# A minibinder against ribosome-binding factor A

Target, ribosome-binding factor A: MANSRRVEKLAALLKREISELLVNGIRDERIHQAMITITSVEVSGDLQHARIFISLFGEEKKKDQVLVGLEEAKGFIRAELARRLQMRRSPELVFKIDKGMTKGPEVLDLLNALELERKSKDL

Starting minibinder: STEEMLETIGAGLDEIEKLIEENPEVYSPEFVEIVKMLRLRYNIMVEYGADEELIEDLLNMTDSAFNYARYLLKEAEANQ

The predicted pose of the binder on its target:
């Protein structure tokens, strides 16, 4: 009944908390060798698995080290997620490279900002 | 709050832009372009407003860019 709603809520929470951990919470400096952005999170229906899609900007040689650092940090990330979200067990994490667009805001986000301006004028 | 997030983003962009200005040999044109795009989005969000999710995304991207910028500077100084 509430499964898809719980899936969506958990995905949003994971994106926020993991993003913060990548910026401030992980001491392994290997992950700072590229600019990292979480583009999306997919959570399984049973809430036991999460795919974390990331975009990396940086030297191609360094991106492998970033991924190794992320894999080695999985245990730490899972423990922090359980603590922050007050879960008995956090999902297993799989990090995936998102091949699509470049990191961060782009022309599409500019269009979204202009769309918000248009809606404000209609109110 | 979204106002606090926007203030933090602006401060972060100021710091990154200062690093680039002071160390132009460290930062690739591609990275400089990313920072310019982050600044552009920031200016638009301040002028027109934006959903909290978009502001959080920009905050996270700015913080990641700052960490990366500091890493590059540290690496360049170690290689002197």
């Amino acid at each position: 009944m509430a499964n898809s709603r719980r899936v969506e809520k958990l995905a949003a929470l994971l994106k926020r908390e993991i993003s913060e951990l990548l910026v401030n919470g992980i001491r392994d400096e290997r992950i700072h060798q590229a600019m990292i952005t979480i583009t999306s999170v997919e959570v399984s229906g049973d809430l036991q698995h999460a795919r974390i899609f990331i975009s990396l900007f940086g030297e191609e040689k360094k991106k492998d080290q970033v991924l190794v650092g992320l894999e080695e940090a999985k245990g730490f990330i899972r423990a922090e997620l359980a603590r922050r979200l007050q879960m008995r067990r956090s999902p297993e994490l799989v990090f995936k490279i998102d091949k699509g667009m470049t990191k961060g805001p782009e022309v599409l986000d500019l269009l979204n900002a202009l769309e918000l301006e248009r809606k404000s004028k209609d109110l | 709050s979204t106002e606090e997030m926007l203030e933090t983003i602006g401060a972060g962009l100021d710091e990154i832009e200062k690093l680039i200005e002071e160390n132009p040999e460290v930062y690739s044109p591609e990275f400089v372009e990313i920072v310019k795009m982050l600044r552009l989005r920031y200016n638009i969000m301040v002028e027109y407003g934006a959903d909290e999710e978009l502001i959080e995304d920009l905050l996270n991207m700015t913080d990641s860019a700052f960490n990366y910028a500091r890493y590059l500077l540290k690496e360049a100084e170690a290689n002197q």

All structures and binding effects here were computed, and only experiments could confirm them.

## The face of helix 3

The first variant put S64V into the starting design, the initial reference. Binder S64, on helix 3, hydrogen-bonded to the backbone of target I36. The call for S64V was that predicted binding went sharply down. The variant could not be placed reliably on the target, probably because valine has no hydroxyl to offer that backbone.

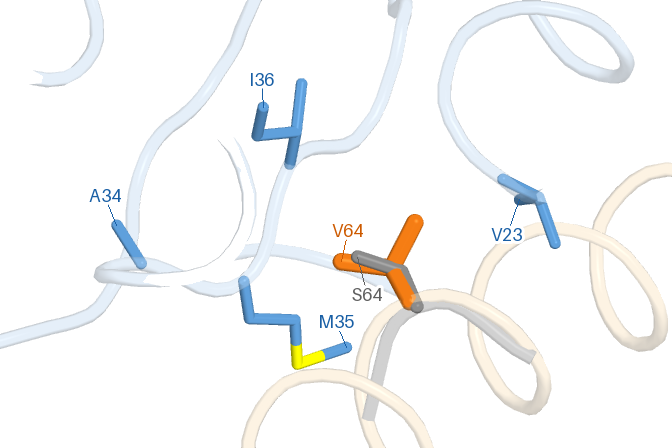
S64V laid onto the earlier design's pose, with the old side chain gray, the new one orange and target V23, A34, M35 and I36 blue. In every panel, a dashed line is a polar contact in that particular model; a bond that most other predictions lack is treated as absent in the text.

A65F changed the next binder residue, an alanine resting against target M35. As I read the prediction, this was a large loss for binding. No dependable binding mode emerged, and I suspect a rigid ring was hard to accommodate so close to the target.

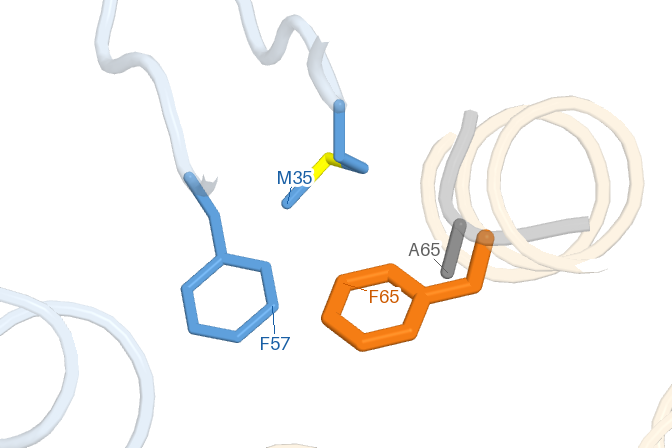
A65F with target M35 and F57.

Further along helix 3, Y71Q replaced a tyrosine that lay against target H32 and Q33 and hydrogen-bonded to Q33 and K62. With Y71Q in place, predicted binding fell steeply, and the binder's position became uncertain. Glutamine can form hydrogen bonds too, but presumably lacked the reach and flat surface of the ring.

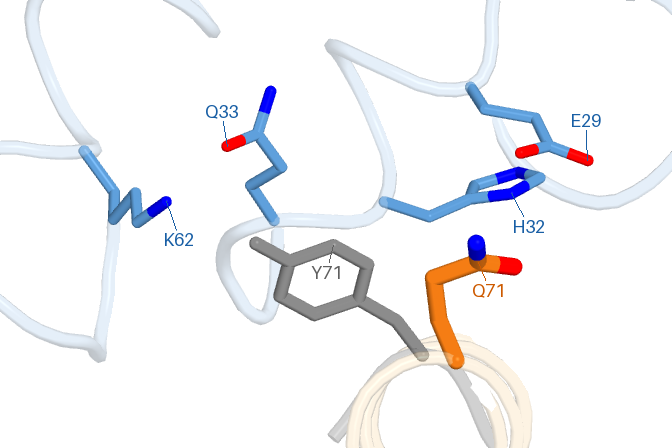
Y71Q laid onto the earlier design's pose, with target E29, H32, Q33 and K62.

## Around target M35 and Q33

On binder helix 2, I34L altered a residue touching target M35 and F57. The computed verdict was an equivalent binder, so the starting design remained the reference. Leucine kept both partners, while the binder shifted and brought its M37 against target L110. Either aliphatic shape seemed to serve this hydrophobic patch.

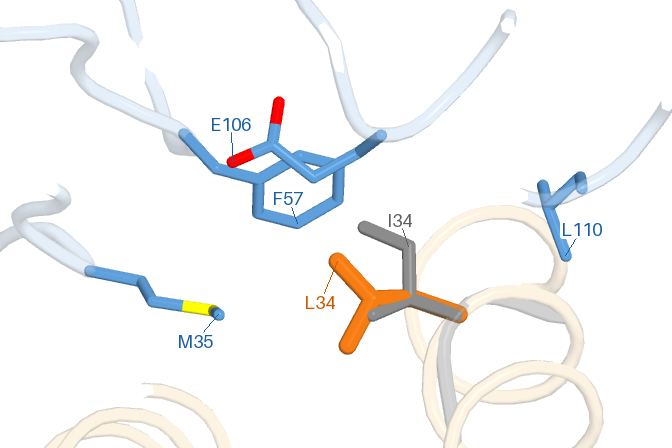
I34L, with the old binder laid onto the new pose, beside target M35, F57, E106 and L110.

A65Y put tyrosine in place of the binder alanine beside target M35. Here the call was that predicted binding dropped a long way. The complex was poorly defined, as with phenylalanine, suggesting that a hydroxyl did nothing to help an aromatic ring fit.

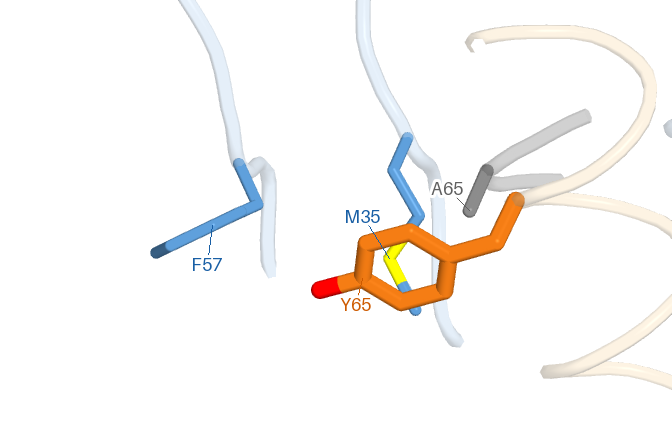
A65Y with target M35 and F57.

A65I brought an aliphatic side chain to the same contact with target M35. The way I saw it, this was a heavy loss for modelled binding. There was no trustworthy complex to inspect, but isoleucine branches at its beta carbon, and bulk so near the backbone may have sat awkwardly in the helix.

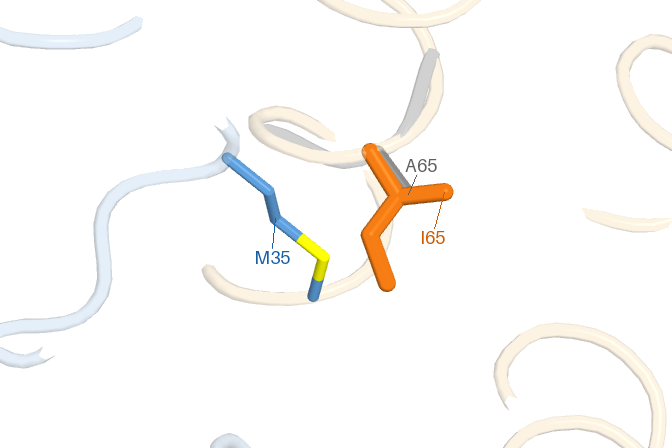
A65I laid onto the earlier design's pose, with target M35.

Y71I exchanged the binder tyrosine that engaged target H32, Q33 and K62 for a purely hydrophobic residue. With Y71I in place, computed binding fell far below the reference, and no clear docking arrangement remained. Since neither glutamine nor isoleucine could stand in, the site probably relied on tyrosine's combination of a ring and a polar tip.

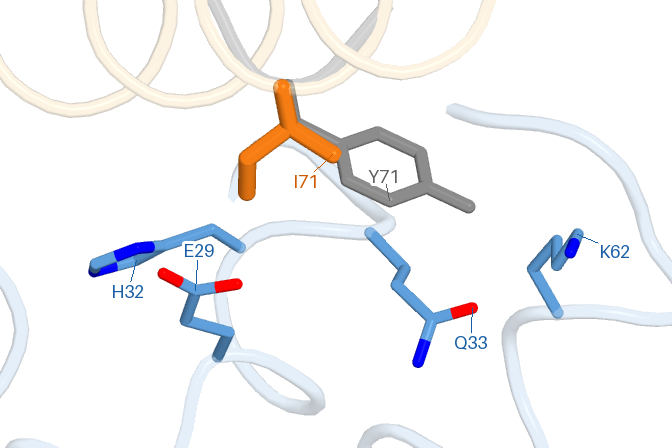
Y71I laid onto the earlier design's pose, with target E29, H32, Q33 and K62.

## The flanks of the central patch

D57E lengthened the helix 3 aspartate that formed a salt bridge with target K15. The predicted verdict was a comparable binder, and the mutation was not kept. The binder shifted, and its glutamate found no lasting partner, which suggested that this salt bridge contributed little.

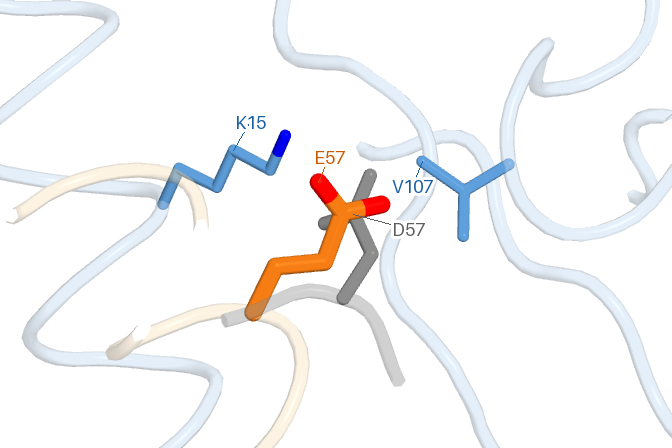
D57E with target K15 and V107.

I34K introduced a charge where the binder's isoleucine met target M35 and F57. The call for I34K was that expected binding was far down, with no convincing placement on the target. Given that leucine was tolerated, the likely cost was forcing a charged group against a nonpolar surface.

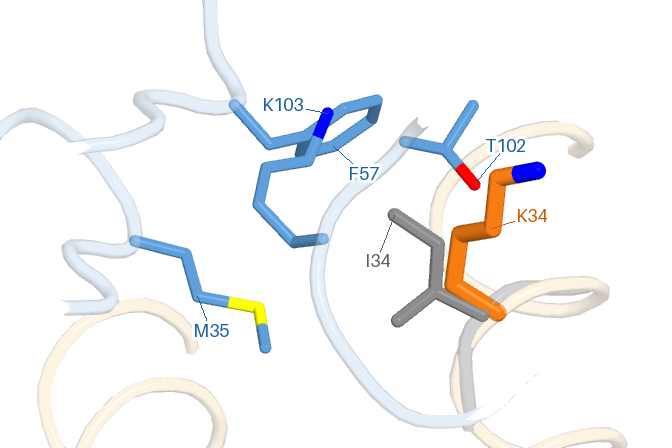
I34K laid onto the earlier design's pose, with target M35, F57, T102 and K103.

D63L replaced a helix 3 aspartate that leaned on target V23. To my eye, the prediction was a large gain for binding, and this variant became the reference. Leucine still touched V23, but the binder settled differently. Its M37 met target L108, and its R41 gave up a salt bridge with target D109 to contact L111 and hydrogen-bond to N112. A hydrocarbon probably suited valine better than a carboxylate, which is costly to strip of water, although the rearranged helix 2 contacts may also have helped.

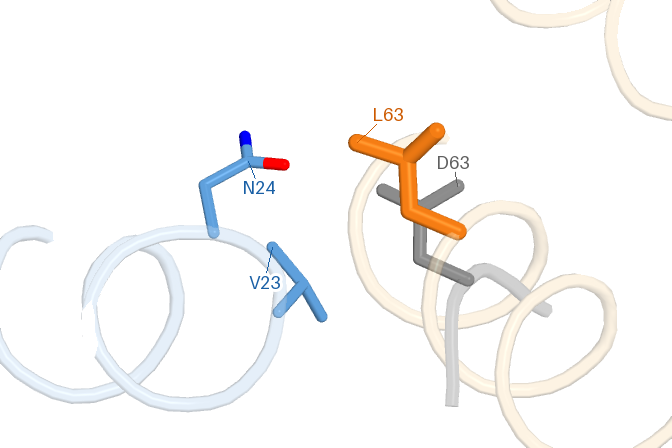
D63L with target V23 and N24.

Y68T, made on the D63L background, shortened a binder tyrosine that spread across target Q33, A34, M35, F57 and G58. With Y68T in place, predicted binding fell sharply. Threonine touched target A34 and hydrogen-bonded to the backbone of H32, A34 and M35. However, the binder moved, losing the hydrogen bonds from its R41 to target N112 and its Y71 to target Q33. The new polar contacts apparently could not make up for the ring's broad coverage.

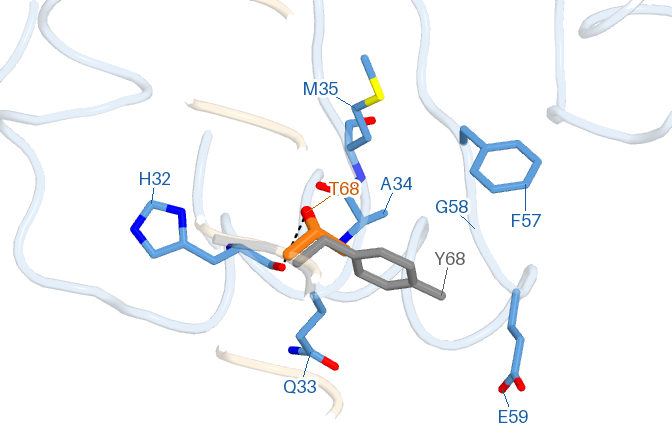
Y68T with target H32, Q33, A34, M35, F57, G58 and E59.

N60F changed a helix 3 asparagine in contact with target S19. The computed verdict was an improved binder, and N60F joined D63L in the reference. Phenylalanine retained target S19 and also reached E20 and V23. The ring likely covered more of that target helix, extending the hydrophobic contact made by binder L63.

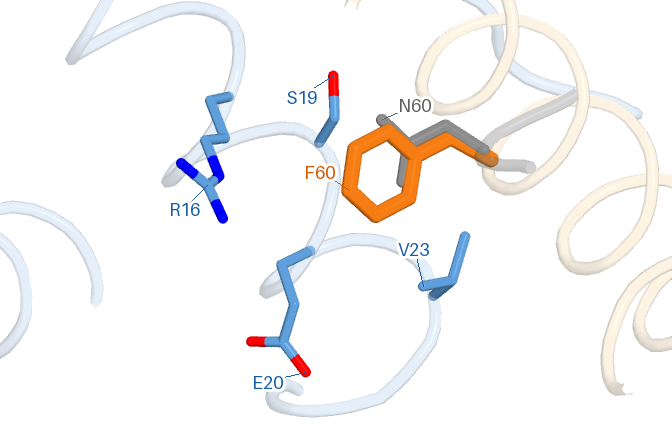
N60F with target R16, S19, E20 and V23.

## The binder's loop and its adjoining helices

D51S removed a charge from a binder loop residue with no persistent target partner. The call for D51S was that predicted binding was flat, and the reference stood. Serine did not engage the target either, so the position probably lay outside the working interface.

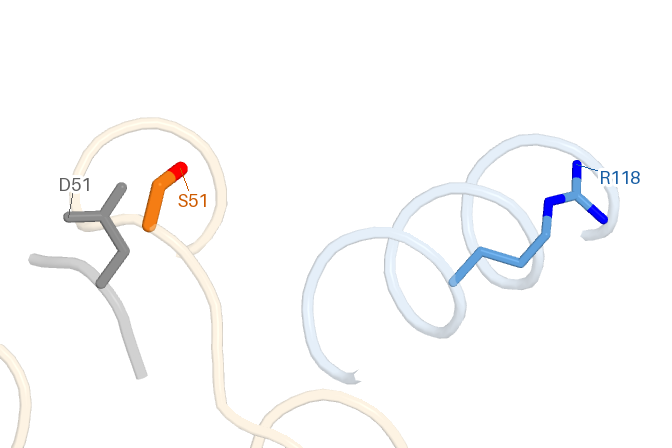
D51S with target R118.

On helix 2, M37L replaced the methionine lying against target L108. I read this as a non-event for modelled binding, and it was not carried forward. Leucine touched target L108 and L111, binder I44 met target R118, and binder D51 formed a salt bridge with target K121. The contacts alone did not explain why these additions brought no benefit.

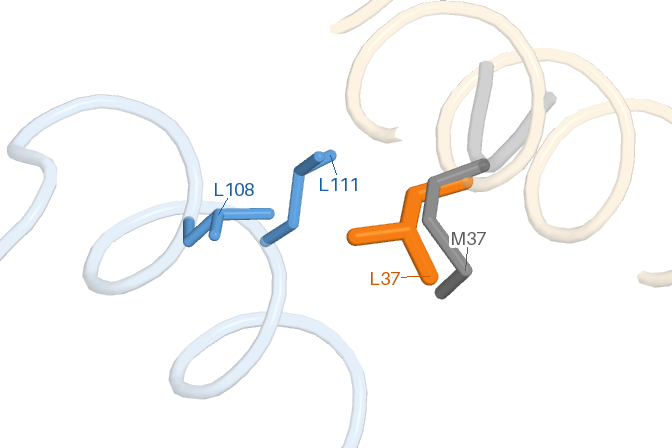
M37L with target L108 and L111.

A65L enlarged the binder alanine facing target M35, now alongside F60 and L63. With A65L in place, predicted binding stayed about level, so the reference kept alanine. Leucine maintained the M35 contact, but binder F31 lost target F57, binder I34 lost target M35, and binder Y71 lost its hydrogen bond to target Q33. Size alone therefore seemed not to govern this position. Leucine, neither aromatic nor beta-branched, may have fitted more easily, or the improved background may have been more forgiving.

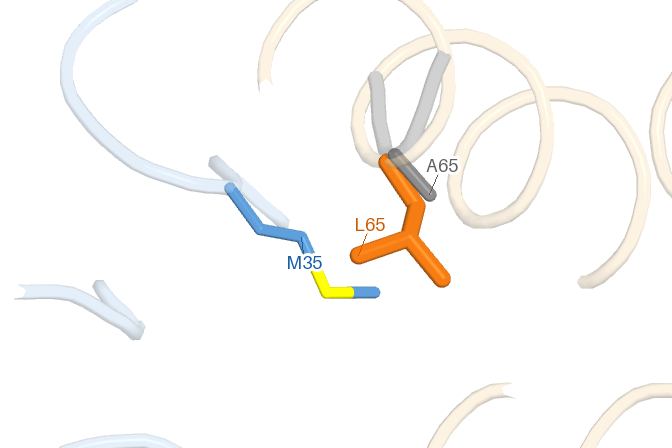
A65L with target M35.

E56T altered a helix 3 glutamate that lay along target R16 and formed a salt bridge with it. The predicted verdict was an equivalent binder, leaving the reference unchanged. Threonine touched and hydrogen-bonded to R16, while binder E52 took over the salt bridge, plausibly compensating for the missing charge.

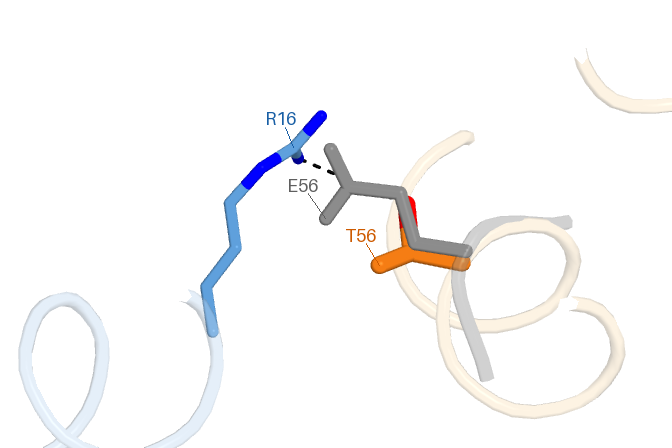
E56T with target R16.

## The interface as a whole

The best design carried N60F and D63L and was predicted to bind far better than the start, with a confidently modelled interface.

Its sequence: STEEMLETIGAGLDEIEKLIEENPEVYSPEFVEIVKMLRLRYNIMVEYGADEELIEDLLFMTLSAFNYARYLLKEAEANQ

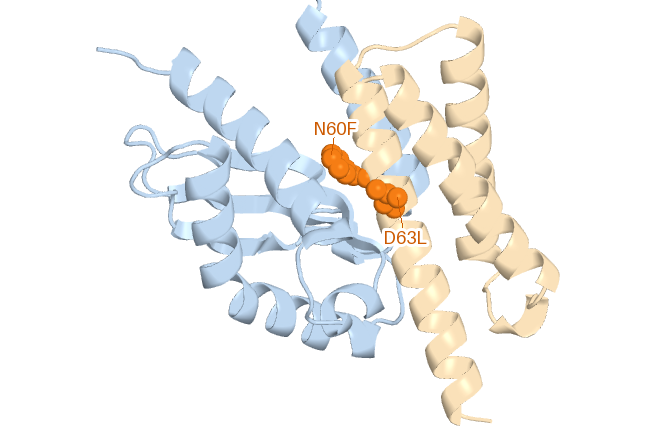
The whole final complex, with the target pale blue, the binder pale orange and the changed side chains, F60 and L63, as orange spheres.

The predictions favored an interface carried mainly by binder helix 3. Around target V23 they preferred hydrophobic side chains, phenylalanine at binder position 60 and leucine at 63. They also favored keeping binder S64 as a small hydrogen-bonding partner for the target I36 backbone, Y68 as a broad ring over target Q33 to M35 and F57, and Y71 as a ring with a polar tip for target H32, Q33 and K62. On helix 2, position 34 suited isoleucine or leucine against target M35 and F57. Binder position 65 did well with alanine and tolerated leucine in the improved background, while the substitutions tried at 37, 51, 56 and 57 made little difference.

The binder changes to avoid, on these predictions, were lysine at 34, valine at 64, an aromatic ring or isoleucine at 65, and smaller, non-aromatic replacements for Y68 or Y71.